# Mutating a minibinder against an NAD(P)H-dependent oxidoreductase

The target is an NAD(P)H-dependent oxidoreductase from a Verrucomicrobiota bacterium.

Target sequence: MSYLLAISGHPNKFSRPGFLLQALARHLYPYQIELKAAYAIDFKPEAPEAPARLNDLVGLIRNARGIFLLAPVPKEDWIGSLKTLHDHLPDRVFQYKPVLVVGSGGFVGEMQDLERSLAPNLERLAAHLSLASVHVGVKNWDFVGDQPPSLTVGTEARLADAIRRFCGQAAEAVRLSEAA

Starting binder sequence: MNSKNRIEFYLGDMLIKLRKIGKLWHVSFINKDGVEPTVELKSPLPPEKAVKLAKFIYEQFFA

All structures and effects described here are computed predictions, unconfirmed by experiment.

## 1. p.Val35Asn and p.Phe61Gln

This mutant, set against the starting sequence, is predicted to bind more strongly. On the binder's fourth strand, Val35 only grazes target Phe107, whereas Asn35 rests against it. In the binder's helix, Phe61 contacts target Arg16, Val138, Trp141 and Phe143. Gln61 keeps only Val138 of these, but meets Gly105 and hydrogen-bonds to the backbones of Gly106 and Val138. Exposed backbone may suit an amide better than a ring, although neither mutation is tested alone. Both enter the parent sequence.

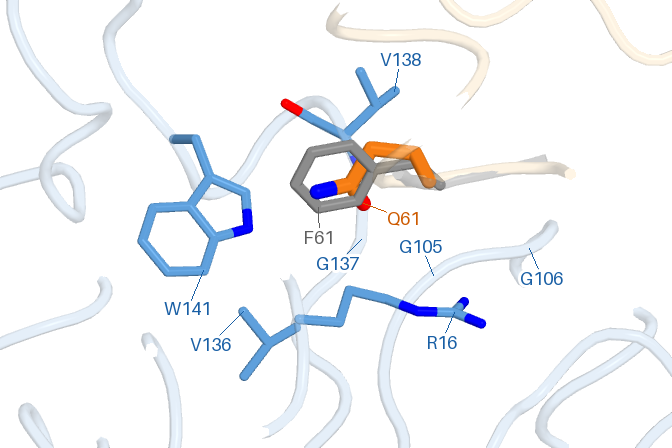
The p.Phe61Gln site near target Arg16, Gly106, Val138 and Trp141, with the old side chain gray, the new one orange and target residues blue. Dashes in these pictures mark polar contacts in a single prediction; the discussion ignores those that don't recur across predictions.

## 2. p.Pro37Asp

When p.Pro37Asp is put into the parent sequence, predicted affinity rises. Both side chains at this strand position touch target Phe107, Val138 and Lys139, and binder Phe56 regains a contact with target Phe19. Aspartate may benefit from the positive charge of Lys139, though no salt bridge is evident, or fit the strand better than proline. The mutation is retained.

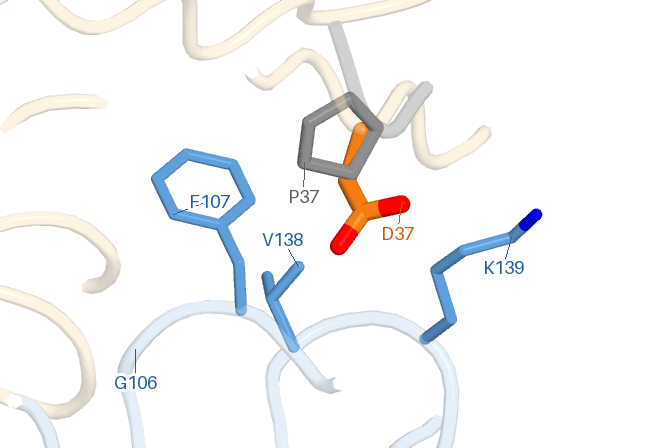
The p.Pro37Asp site with target Phe107, Val138 and Lys139.

## 3. p.Phe62Thr

The computed effect of p.Phe62Thr on binding is strongly unfavorable. Phe62, at the end of the binder's helix, lies against target Gly106, Phe107 and Val138; with threonine, no reliable bound arrangement emerges. A small, polar side chain probably cannot cover this nonpolar patch as a ring does. The parent sequence keeps Phe62.

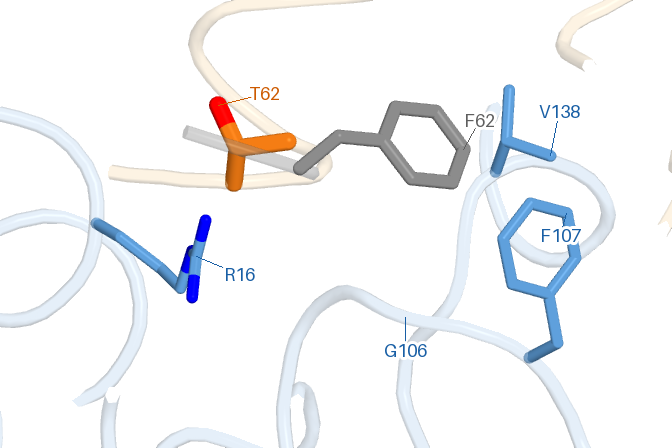
The p.Phe62Thr site with target Gly106, Phe107 and Val138.

## 4. p.Asn35Leu

The p.Asn35Leu mutant is predicted to bind about as well as the parent sequence. Leucine preserves the contact with target Phe107 and also reaches Glu110. Extra hydrocarbon beside a charged group plausibly offers little, and the position appears to accept either polar or nonpolar character. Asn35 stays.

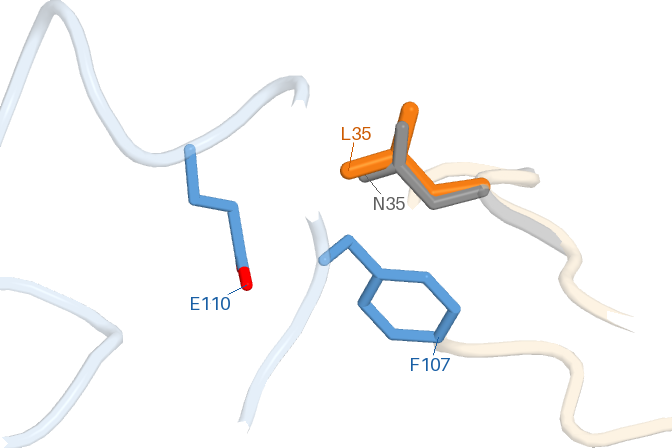
The p.Asn35Leu site with target Phe107 and Glu110.

## 5. p.Phe29His and p.Asp37Pro

With p.Phe29His and p.Asp37Pro in the binder, predicted affinity falls sharply. In the parent sequence, Phe29 on the third strand touches target Val138, and Asp37 meets Phe107, Val138 and Lys139. The mutant cannot be placed on the target with confidence. Earlier designs dock with Pro37, which casts suspicion on the more polar His29, but this pair does not separate the effects. Neither is kept.

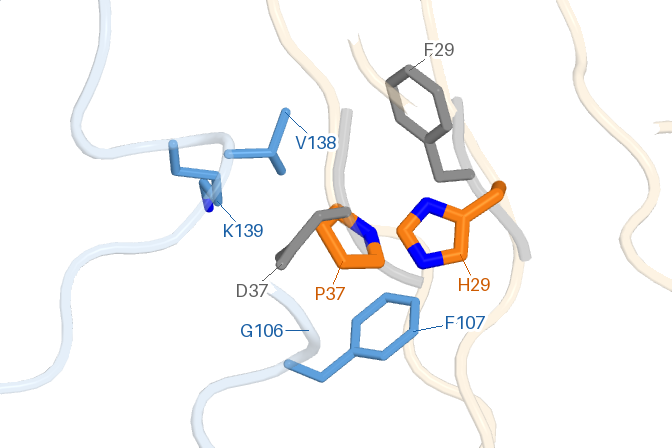
The p.Asp37Pro and p.Phe29His sites, laid onto the earlier design's pose, with target Phe107, Val138 and Lys139.

## 6. p.Phe29Trp and p.Leu53Ile

Together, p.Phe29Trp and p.Leu53Ile are modelled as highly unfavorable. Binder residue 29 moves from target Val138 to Phe107, while helix residue 53 still touches Phe143. The whole binder shifts: its Met14, Asn31 and Asn35 leave target Phe107, and its helix gains contacts with Trp141 and Phe143. The bulky indole may displace the sheet, although Ile53 could contribute. Both are discarded.

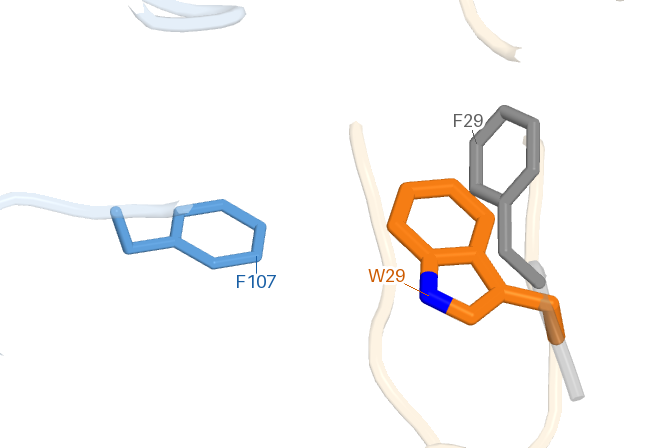
The p.Phe29Trp site with target Phe107, the old binder laid onto the new pose.

## 7. p.Asn2Ser, p.Asp37Val, p.Ser43Thr and p.Gln61Phe

This mutant is a weaker predicted binder than the parent sequence. Binder residue 2 has no lasting target contact in either form, and Val37 keeps aspartate's neighbors without its charge. In a binder loop, Thr43 touches target Val144 but lacks serine's hydrogen bond to the Gly145 backbone. Phe61 recovers its original partners and keeps the backbone bond to target Gly106, but loses the bond to Val138. These lost polar interactions could explain the decline, though no single mutation can be blamed. None is adopted.

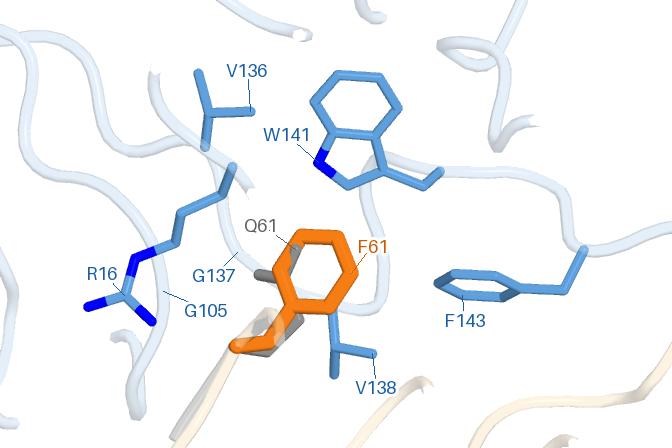
The p.Gln61Phe site with target Arg16, Val138, Trp141 and Phe143.

## 8. p.Gly12Glu, p.Val39Ile, p.Phe56Trp and p.Phe62Tyr

When these mutations enter the binder, predicted affinity rises. Loop residue 12 makes no steady target contact before or after. On the fourth strand, Ile39 keeps valine's contacts with target Val138 and Lys139 and extends to Phe143. In the helix, Trp56 exchanges target Phe19 for Phe143 while retaining Pro149, and Tyr62 covers the same patch as phenylalanine. Fuller nonpolar packing around Phe143 is a plausible explanation, but the gain belongs to the group. All four join the parent sequence.

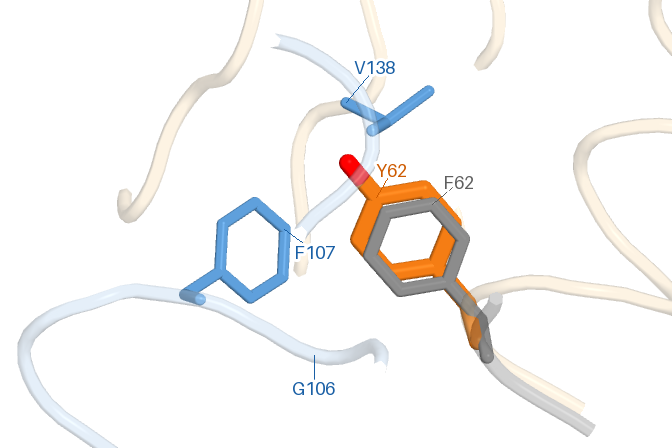
The p.Phe62Tyr site with target Gly106, Phe107 and Val138.

## 9. p.Phe29His

On its own, p.Phe29His has a strongly unfavorable computed effect. Binder Phe29 now only brushes target Phe107 and Val138, yet histidine leaves the complex without a dependable pose. Such light contact does not explain the loss. Phenylalanine may instead support the binder's own core, with a size and hydrophobicity that neither histidine nor tryptophan matches. Phe29 stays.

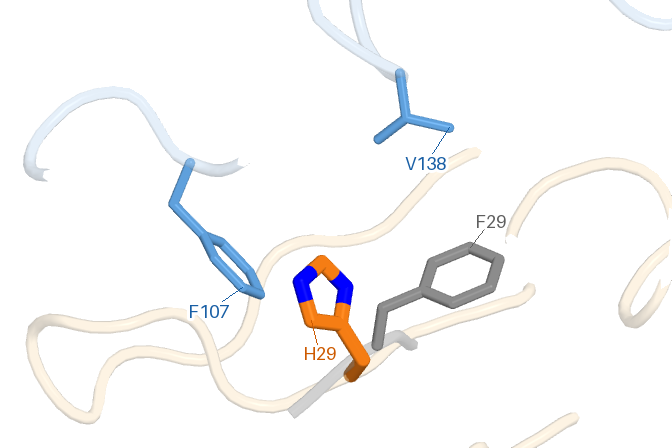
The p.Phe29His site, laid onto the earlier design's pose, with target Phe107 and Val138.

## 10. p.Asn31Asp

Set against the parent sequence, p.Asn31Asp gives an essentially equivalent predicted binder. The similarly shaped aspartate, on the third strand, still lies against target Phe107. It also brings negative charge near target Glu110, apparently at little net cost. The parent sequence retains Asn31.

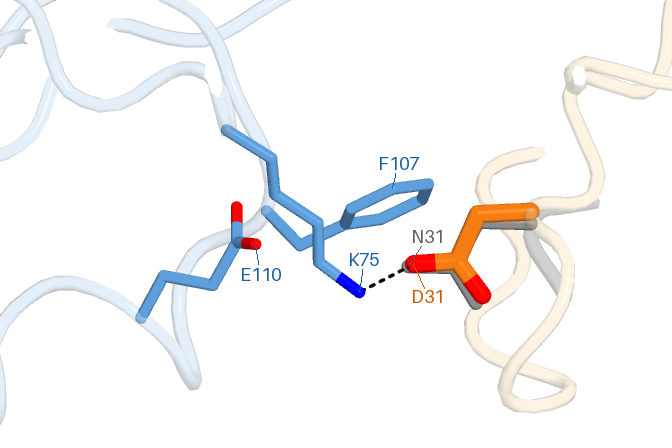
The p.Asn31Asp site with target Lys75, Phe107 and Glu110.

## 11. p.Asp37Asn, p.Ile57Leu, p.Tyr62Trp and p.Ala63Gly

With this set in the binder, expected affinity drops steeply, and no convincing complex forms. Asn37 removes the charge beside target Lys139, Leu57 reshapes a helix contact with Phe143, and Trp62 enlarges the ring that covers Gly106, Phe107 and Val138. The binder's terminal Ala63 has no stable target contact to lose. Crowding by Trp62 is one possibility among several. The set is rejected.

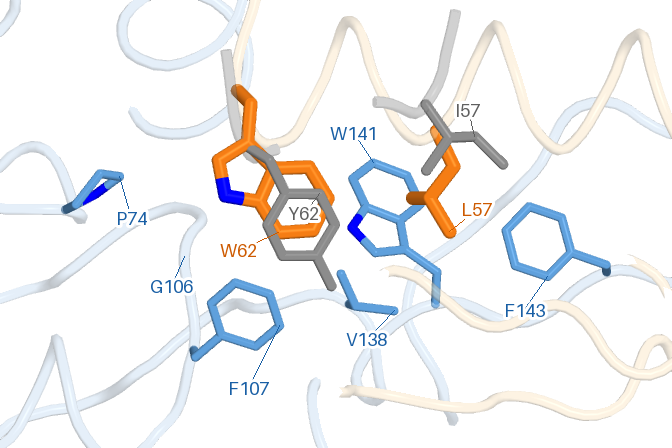
The p.Tyr62Trp and p.Ile57Leu sites with target Gly106, Phe107, Val138 and Phe143.

## 12. p.Lys42Tyr

For binding, p.Lys42Tyr is predicted to be very unfavorable. Both residues in this binder loop touch target Asp142 and Val144 and form a backbone-to-backbone hydrogen bond with Phe143, so the contacts alone do not account for the result. A flexible, positive lysine probably complements Asp142 better than a neutral ring. Lys42 remains.

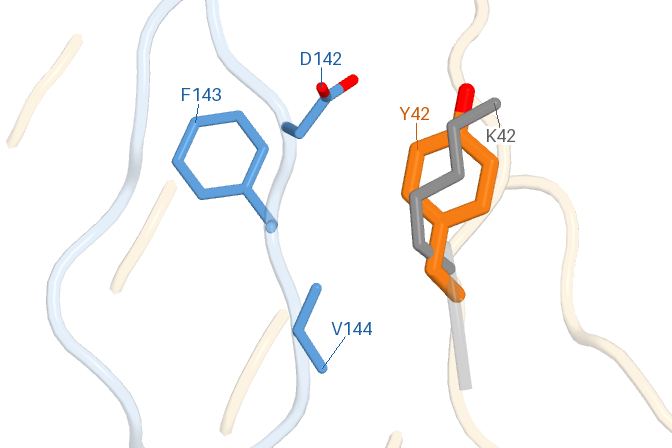
The p.Lys42Tyr site with target Asp142, Phe143 and Val144.

## 13. p.Asn31Met and p.Gln61Lys

This mutant is a much weaker predicted binder than the parent sequence, and its position on the target is uncertain. Met31 replaces a compact contact with target Phe107. Lys61 replaces the glutamine that hydrogen-bonds to the target backbone at Gly106 and Val138. Burying a charge there could be costly, but the longer Met31 may also interfere. Neither is carried forward.

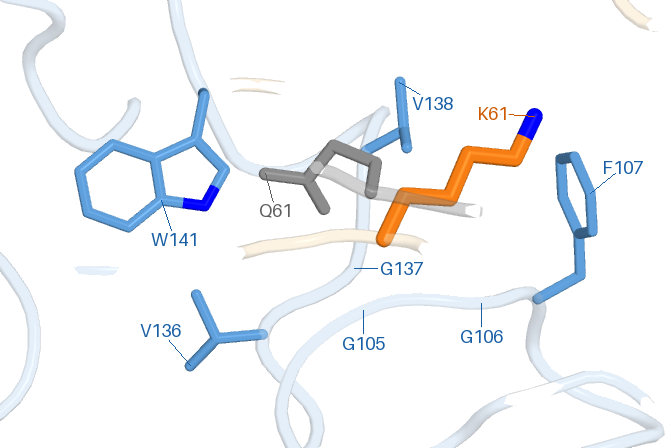
The p.Gln61Lys site with target Gly106, Val138 and Trp141.

## 14. p.Asp37Glu and p.Ser43Met

When p.Asp37Glu and p.Ser43Met are introduced, modelled affinity falls greatly. Glu37 preserves aspartate's charge and contacts, and adds a hydrogen bond to the backbone of target Val108. Met43 lies against target Val144 and Gly145 but gives up serine's hydrogen bond to the latter. That bond is also missing in the Thr43 mutant, suggesting that it matters, although neither case isolates it. The parent sequence is unchanged.

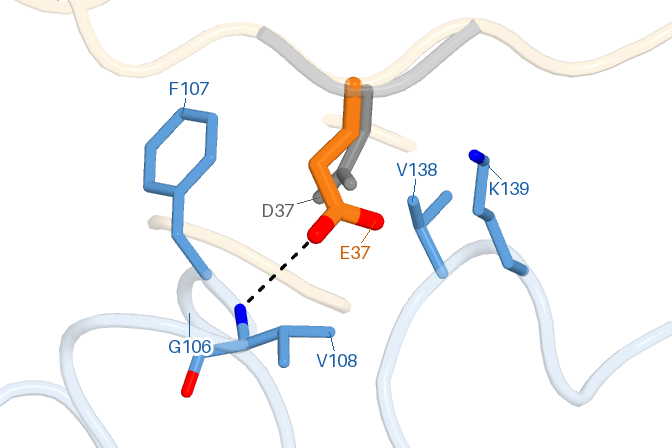
The p.Asp37Glu site with target Phe107, Val108, Val138 and Lys139.

## 15. p.Ile39Trp

The predicted effect of p.Ile39Trp is severely unfavorable. Binder Ile39 fits against target Val138, Lys139 and Phe143, whereas the tryptophan mutant has no well-defined bound pose. A site that accommodates valine and isoleucine probably lacks room for an indole. Ile39 is kept.

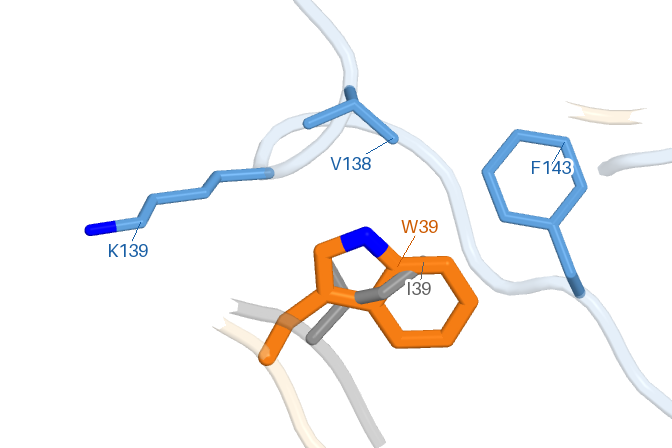
The p.Ile39Trp site with target Val138, Lys139 and Phe143.

## The final design and what the target favors

The best design is mutant 8, which combines p.Gly12Glu, p.Val35Asn, p.Pro37Asp, p.Val39Ile, p.Phe56Trp, p.Phe61Gln and p.Phe62Tyr. It is predicted to bind far better than the starting sequence, with a confidently modelled interface.

Final binder sequence: MNSKNRIEFYLEDMLIKLRKIGKLWHVSFINKDGNEDTIELKSPLPPEKAVKLAKWIYEQQYA

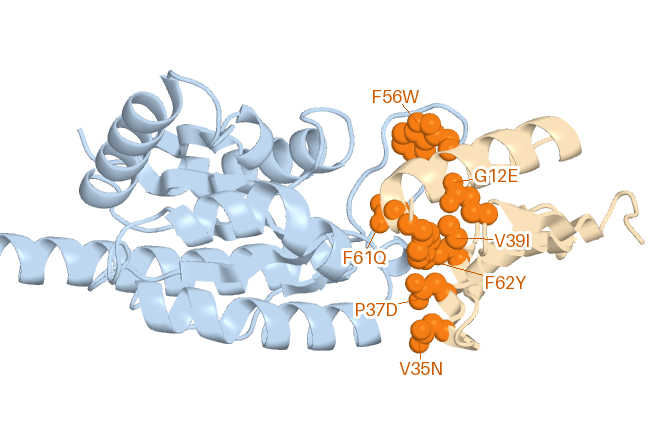
The final complex, with the target pale blue, the binder pale orange and side chains that differ from the start as orange spheres.

The predictions favor closely fitted packing around target Phe107, Val138 and Phe143. Binder Met14, Asn31 and Asn35 line Phe107, with aspartate tolerated at 31 and leucine at 35. Position 62 suits phenylalanine or tyrosine over Phe107 and Val138. Ile39, Trp56 and Ile57 supply nonpolar contact with Phe143, and Phe29 appears necessary despite its slight contact with the target.

Around this packing, the predictions favor binder Asp37 beside target Lys139 and binder Lys42 beside target Asp142. Gln61 and Ser43 hydrogen-bond to the target backbone, although their support comes only from combined mutations.

The clearest substitutions to avoid in the binder are histidine at 29, tryptophan at 39, tyrosine at 42 and threonine at 62, each of which alone greatly weakens predicted binding.